Designing a nanobody against bacterial regulator of nucleoside diphosphate kinase

The target is the regulator of nucleoside diphosphate kinase: MSRPQILLTVEDYNRLRALLTSRVAQYVSGSERLAELRTELQRARVVESGEVPADVVTMNSIITFRDLDTDELETYMLVYPGDADISKGRLSVLAPIGTAILGFRVGDEVRWGVPVGWRKLRIETLVYQPERGGTDVLAEADLYQSSI

The starting nanobody, numbered sequentially along its chain, is: QVQLVETGGGLVQAGGSLRLSCAASGRTSGINAVAWFRQAPGTEREFVALIVPHDITLYADSVKGRFVISRDNDKNMAYLQMNSLKSEDTAIYYCGANDLNVPGAPNPTRNPGYWGQGTQVTVSS

Predicted starting complex, target first:
Amino acid sequence: MSRPQILLTVEDYNRLRALLTSRVAQYVSGSERLAELRTELQRARVVESGEVPADVVTMNSIITFRDLDTDELETYMLVYPGDADISKGRLSVLAPIGTAILGFRVGDEVRWGVPVGWRKLRIETLVYQPERGGTDVLAEADLYQSSI
Amino acid sequence: QVQLVETGGGLVQAGGSLRLSCAASGRTSGINAVAWFRQAPGTEREFVALIVPHDITLYADSVKGRFVISRDNDKNMAYLQMNSLKSEDTAIYYCGANDLNVPGAPNPTRNPGYWGQGTQVTVSS
């Protein structure tokens, strides 16, 4: 399936590359999943953390997405495999859904494979993006102080 | 309409602990995110902690490791356990709540849809 070019921060790109060559990646994901992520990294547009758009799913983002087959909404944090715990809402980037949403934007529809066919989801809300979280509060405070 | 009421504030010695509660009432169905904010005199209101579905939690750097957010959805309650309190933690603490399942919902780390009235926490040296 031809997918749009994903956006990654330099930091996320470098860590994901290191992940793909690690022994941990071999234990927690099949070779097909790793190949898919590797292909996406090779195609990715890489930007500095300060330049990533506020609507892009980055590593350690908290996202709400809608399953377009059931119309149900789910909220997860996208994490590296070592932090994964689906019962606590921490979704591995190497899980099928995690790989499918990385680097896409709010409003995008993405697909992932299931045993019977394909499922579609829409990225509804980026609840938290590490690159914009607390930094936006500090930046706003700086602007206020400057204008006084 | 949803009403939020904070309790548990008060005066405490530095190094001490307090537990804040946030009680939600009214049309609470759909409320699935709760956040705590605080505002010290002469400052802007700042984010403290967030809990969302699956009990995913997020903390401001200034409180990580000292504060623990939790909730009891059956009682429509959220809690902020504050340990190892410092004088810098003195502020009015507000709870906020959101429904993350509403498209275009405000970012709960900045502007929750509902606010409580606040409870004063004062940490003495």

Every structure and binding outcome described here is computed, not measured.

The first candidate changes asparagine 101 to serine and proline 103 to serine, both in CDR3, and is predicted to be a better binder. The pose shifts, Ser101 only grazes the target's Leu73 where the asparagine rested against it, and Ser103 hydrogen-bonds to target Glu124, which proline's side chain cannot do. Neither replacement can be credited alone, and both carry forward.

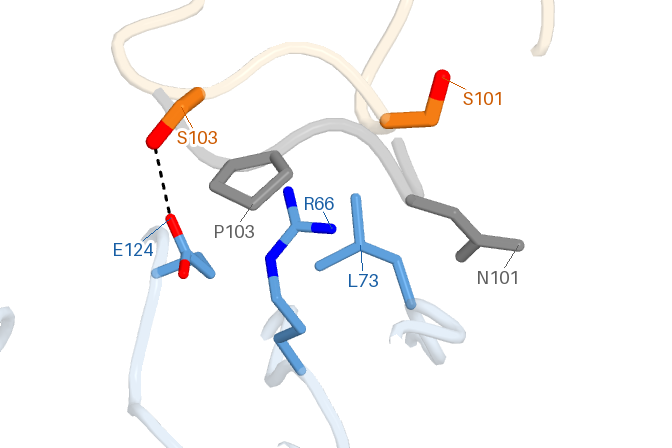
Serines replace Asn101 and Pro103 near Arg66, Leu73 and Glu124, with old side chains gray, new ones orange and target residues blue. These views use one predicted model apiece and draw its polar contacts as dashes; the text counts only contacts that most of the models share.

With leucine 50 to tyrosine in CDR2 and asparagine 111 to tyrosine in CDR3, predicted binding is lower than for the best design so far. Tyr50 leans on target Val127, and Tyr111 reaches target Glu140 and Tyr144. CDR3 gains backbone hydrogen bonds, but the nanobody moves and Ser103 loses its bond, so the added contacts may come at the expense of fit.

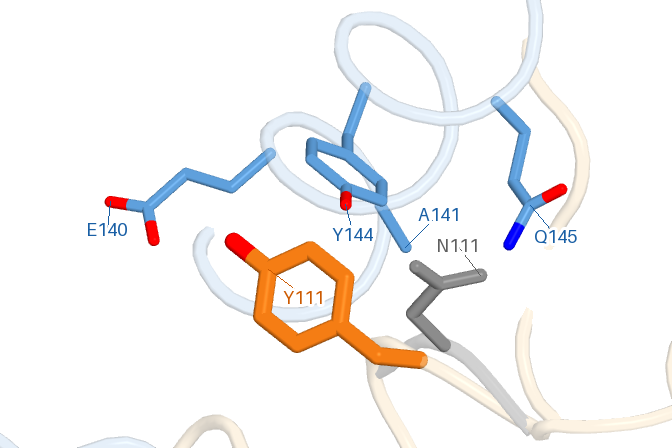
Tyrosine replaces Asn111 near target Glu140 and Tyr144, with the old binder laid onto the new pose.

Arginine 110 to leucine, in CDR3, looks like a wash in the predictions and is not kept. The arginine lies against target Thr135 and Val137, while the leucine, in a shifted pose, meets Asp136. The positive charge seems dispensable at this stage.

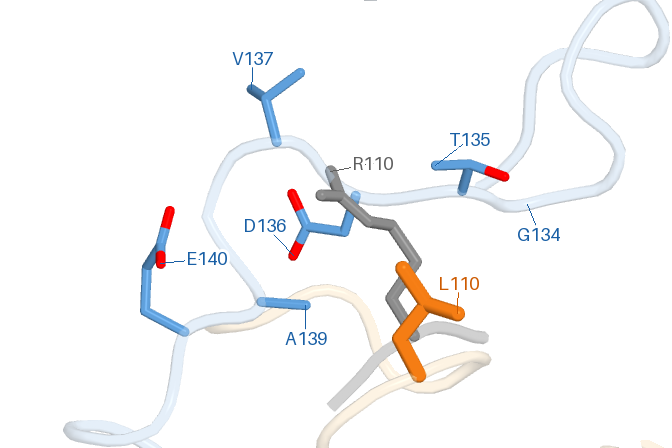
Leucine replaces Arg110 beside target Thr135, Asp136 and Val137.

Leucine 100 to tryptophan with asparagine 107 to arginine, both in CDR3, gives what is expected to be a worse binder. Trp100 keeps the contact with target Val127, and Arg107 trades light touches on Leu126 and Val127 for a hydrogen bond to the backbone of target Ala54. The nanobody's His54 loses target Tyr76 and Ser103 loses Glu124, suggesting that the added bulk disturbs both loops.

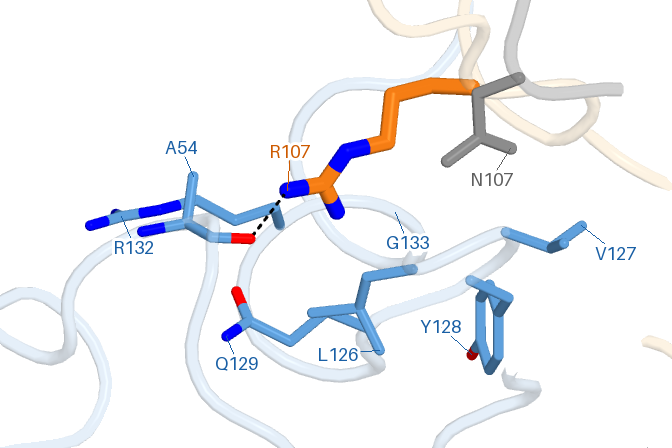
Arginine replaces Asn107 near target Ala54, Leu126 and Val127.

For isoleucine 56 to threonine, in CDR2, modelled binding drops. The isoleucine nestles among target Ile62, Thr75, Tyr76 and Gly89. In a shifted pose, threonine touches Met77 and hydrogen-bonds to the backbone of Lys88 and Gly89, which apparently does not repay the lost hydrophobic packing.

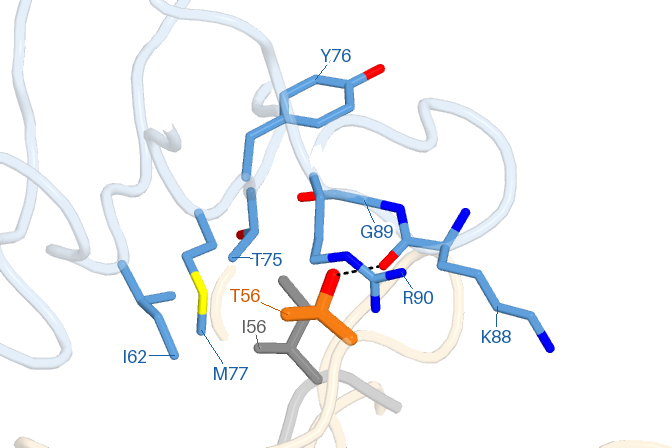
Threonine replaces Ile56 among target Ile62, Tyr76, Met77, Lys88 and Gly89.

Asparagine 111 to leucine comes out as a downgrade in predicted binding. The asparagine has no steady partner, whereas leucine meets target Tyr144, and the nanobody's framework Phe37 picks up target Leu138. As with tyrosine here, the pose moves, so reaching for Tyr144 may pull the nanobody from a better position.

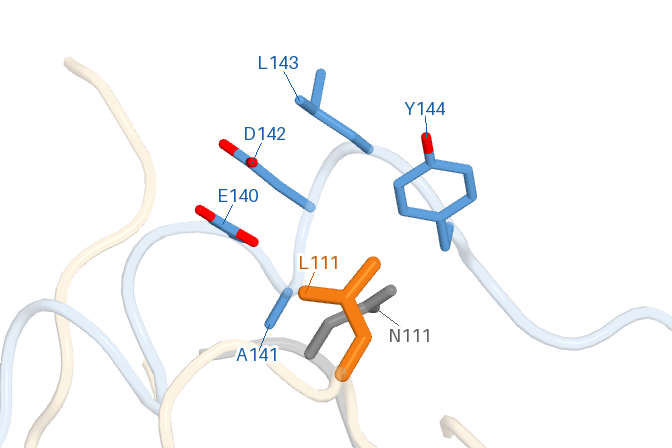
Leucine replaces Asn111 near target Tyr144, with the old binder laid onto the new pose.

Histidine 54 to leucine, in CDR2, is predicted to make a far worse binder. The histidine sits against target Tyr76 and Gly89, and without it no reliable complex emerges. Its flat, polar ring may suit this spot better than a branched hydrocarbon, but there are no new contacts to check that against.

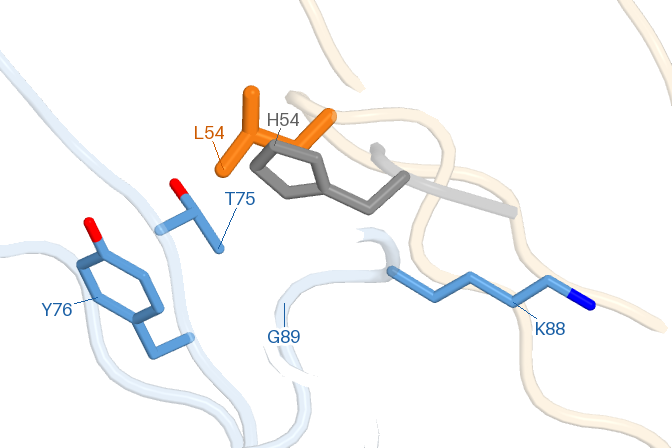
Leucine replaces His54 near target Tyr76 and Gly89.

With leucine 100 to tyrosine, computed binding is weaker. Leucine rests firmly on target Val127, while tyrosine merely brushes Thr64, Arg66, Leu73 and Val127. The pose shifts and Ser103 lets go of Glu124, as though the ring cannot settle onto these strands.

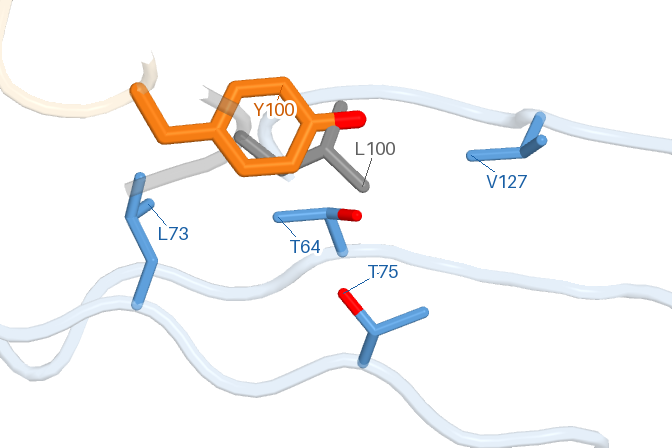
Tyrosine replaces Leu100 near target Thr64, Leu73 and Val127, with the old binder laid onto the new pose.

Leucine 58 to glycine, in CDR2, looks like an upgrade in the modelling and joins the best design so far. Leucine lies against target Tyr128, which glycine scarcely reaches, but the nanobody resettles and its framework Phe47 now meets Tyr128, Gly133 and Gly134. Removing the side chain probably lets the framework approach, outweighing contacts lost by His54, Leu100 and Ser103.

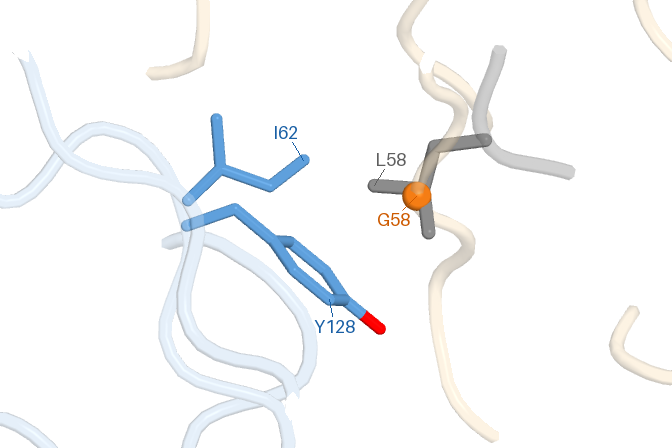
Glycine replaces Leu58 beside target Ile62 and Tyr128.

Valine 102 to arginine, in CDR3, is predicted to be a neutral change, and valine stays. Both side chains only skim target Leu73, as one would expect at the rim of an interface.

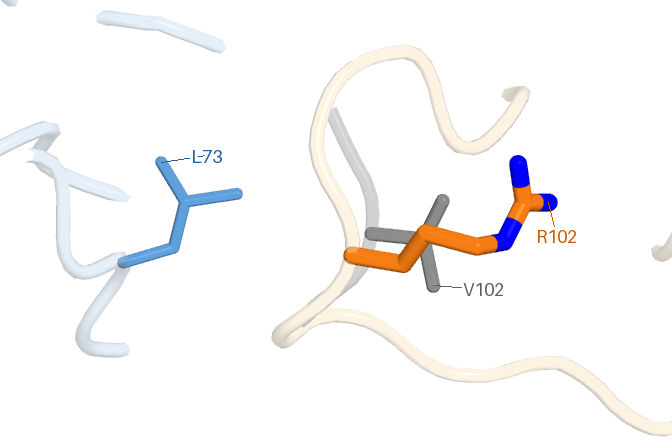
Arginine replaces Val102 near target Leu73.

For valine 52 to leucine, in CDR2, predicted binding is far lower. Valine sits against target Thr75, and the leucine version finds no dependable placement. One extra carbon and different branching may be more than this space accepts.

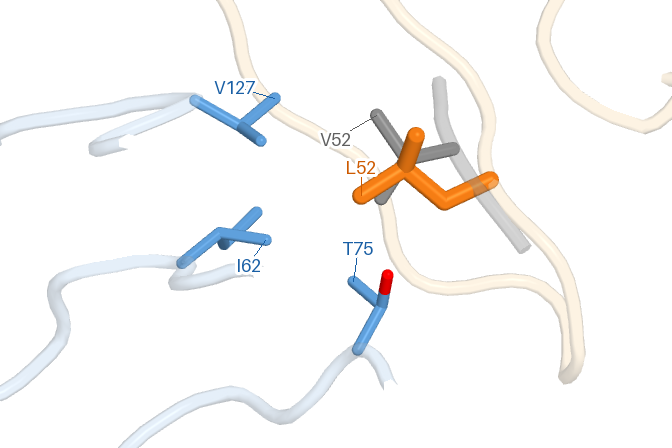
Leucine replaces Val52 near target Ile62, Thr75 and Val127.

Leucine 100 to valine is a large downgrade in modelled binding. Leucine now lightly touches target Thr64, Leu73 and Thr75, and the shorter valine misses Leu73. The nanobody's Val52 swaps target Thr75 for Ile62, while Ser103 and Thr109 gain contacts. These changes do not explain so large a loss.

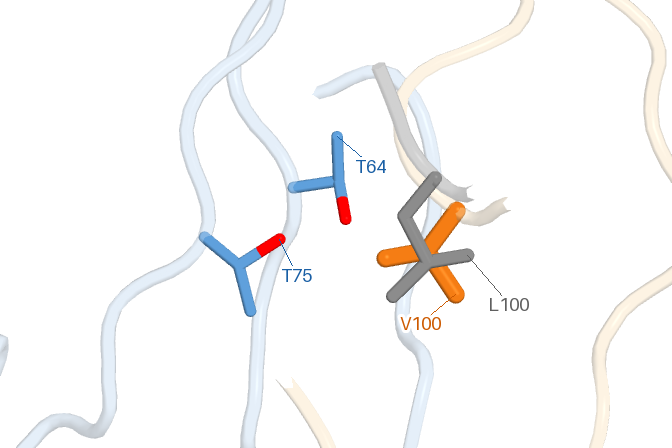
Valine replaces Leu100 near target Thr64 and Thr75.

Proline 53 to asparagine with isoleucine 56 to leucine, both in CDR2, is expected to give a better binder, and both are kept. Asn53 loosens proline's contact with target Thr75. Leu56 retains Ile62, Tyr76 and Met77 and exchanges Gly89 for Thr75 and Arg90. The nanobody's His54 leaves Gly89, and its Asp55 forms a salt bridge with target Arg90. That rearrangement plausibly helps, though the two replacements cannot be separated.

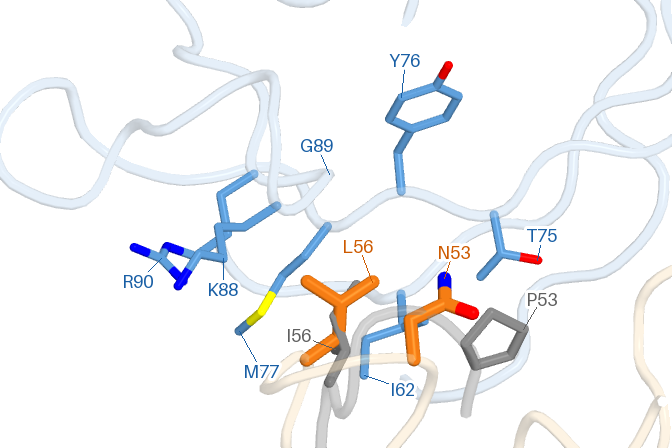
Leucine replaces Ile56 and asparagine replaces Pro53 near target Ile62, Thr75, Tyr76, Met77 and Arg90.

With valine 102 to arginine, tried on this updated design, predicted binding holds steady. Either residue again makes only glancing contact with target Leu73, and valine remains.

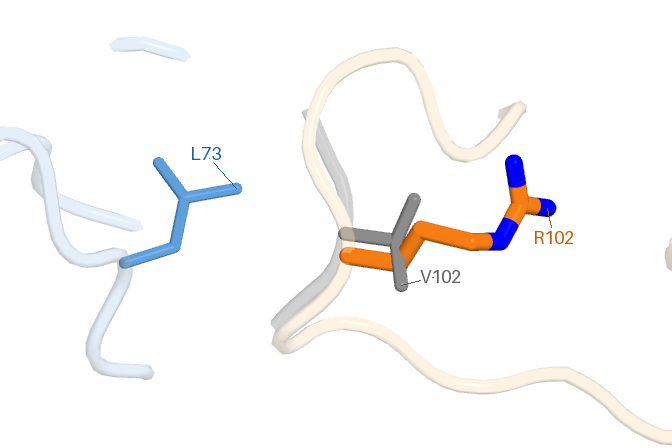
Arginine stands in for Val102 beside target Leu73.

Serine 29 to phenylalanine in CDR1 with aspartate 99 to asparagine in CDR3 makes little difference to computed binding, and neither is kept. These positions have no lasting contact with the target before or after.

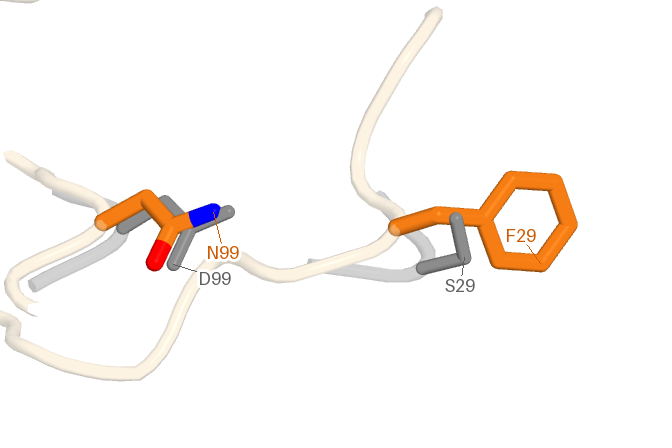
Phenylalanine replaces Ser29 and asparagine replaces Asp99, with no target residue close enough to draw.

Leucine 56 to glycine yields a much worse predicted binder. Leucine fills the patch formed by target Ile62, Thr75, Tyr76, Met77 and Arg90, whereas glycine only brushes Ile62 and Met77. The nanobody's Val52 and Asn53 gain contacts, but these apparently cannot make up for the emptied space.

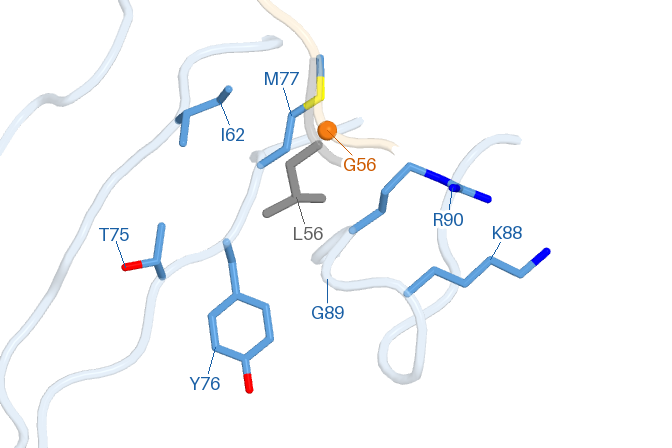
Glycine replaces Leu56 among target Ile62, Thr75, Tyr76, Met77 and Arg90.

For serine 103 to proline, which restores the starting residue, expected binding is about the same, and serine stays. The serine by now hydrogen-bonds to target Arg66, while proline rests against Leu73. Either contact seems to serve, so the hydrogen bond is probably not essential.

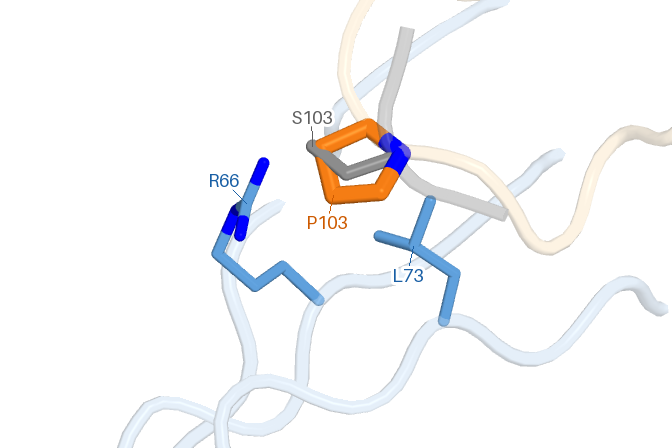
Proline replaces Ser103 near target Arg66 and Leu73.

Glycine 58 to isoleucine with glycine 113 to threonine, in CDR2 and CDR3 respectively, is a steep downgrade in the predictions. Ile58 presses on target Ile62 and Tyr128, but the pose shifts, the nanobody's Phe47 loses Tyr128 and Gly133, and its Tyr59 loses a backbone hydrogen bond to Tyr128. Position 113 has no steady contact either way. Bulk at 58 is the likelier cause, given the earlier gain from removing leucine, though Thr113 could affect the loop.

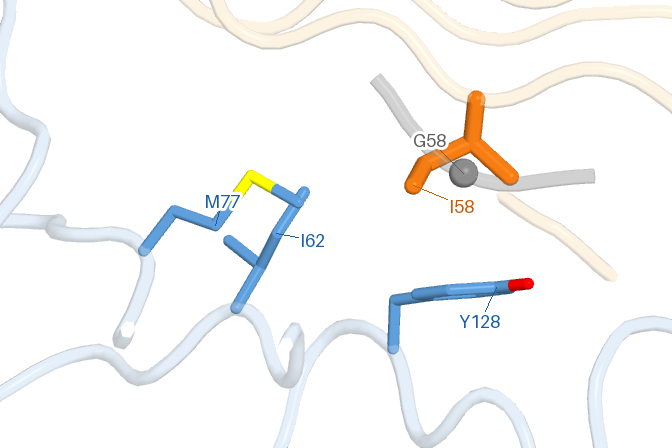
Isoleucine replaces Gly58 beside target Ile62, Met77 and Tyr128.

The best design overall carries proline 53 to asparagine, isoleucine 56 to leucine, leucine 58 to glycine, asparagine 101 to serine and proline 103 to serine. It is predicted to bind far better than the start, with a confidently modelled interface.

Its sequence is: QVQLVETGGGLVQAGGSLRLSCAASGRTSGINAVAWFRQAPGTEREFVALIVNHDLTGYADSVKGRFVISRDNDKNMAYLQMNSLKSEDTAIYYCGANDLSVSGAPNPTRNPGYWGQGTQVTVSS

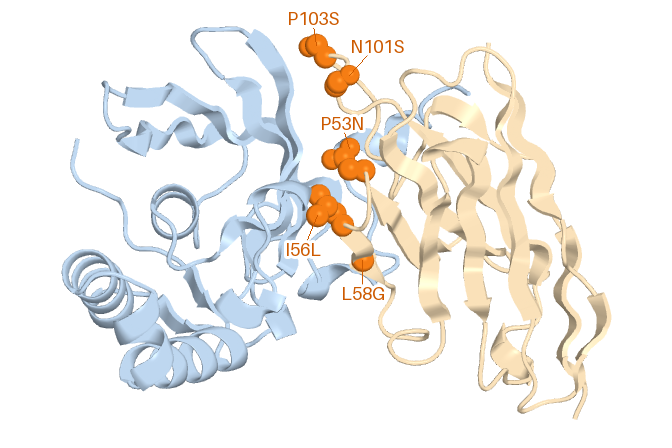
The final complex, with the target pale blue, the nanobody pale orange and side chains that differ from the start as orange spheres.

The predictions favor a nanobody that fits closely against the target's strands. In CDR2, they favor a branched hydrophobic side chain at 56 to cover target Ile62, Thr75, Tyr76 and Met77, with Asp55 paired to target Arg90 and a compact valine at 52 against Thr75. Glycine at 58 appears to make room for the nanobody's Phe47 and the backbone of its Tyr59 to engage target Tyr128. Histidine is the safer choice at 54, although it is not among the final design's main contacts.

In CDR3, they favor leucine at 100, which joins Asn107 and Pro108 around target Val127, with Asn107 hydrogen-bonding to the backbone of Leu126 and Val127. Arg110 ends in a salt bridge with target Asp142, though leucine was tolerated there earlier, and positions 102 and 103 accept the alternatives tried. The predictions argue against leucine at 52 or 54, a small or polar residue at 56, bulk at 58, an aromatic ring or valine at 100, and hydrophobic extensions from 111 toward target Tyr144.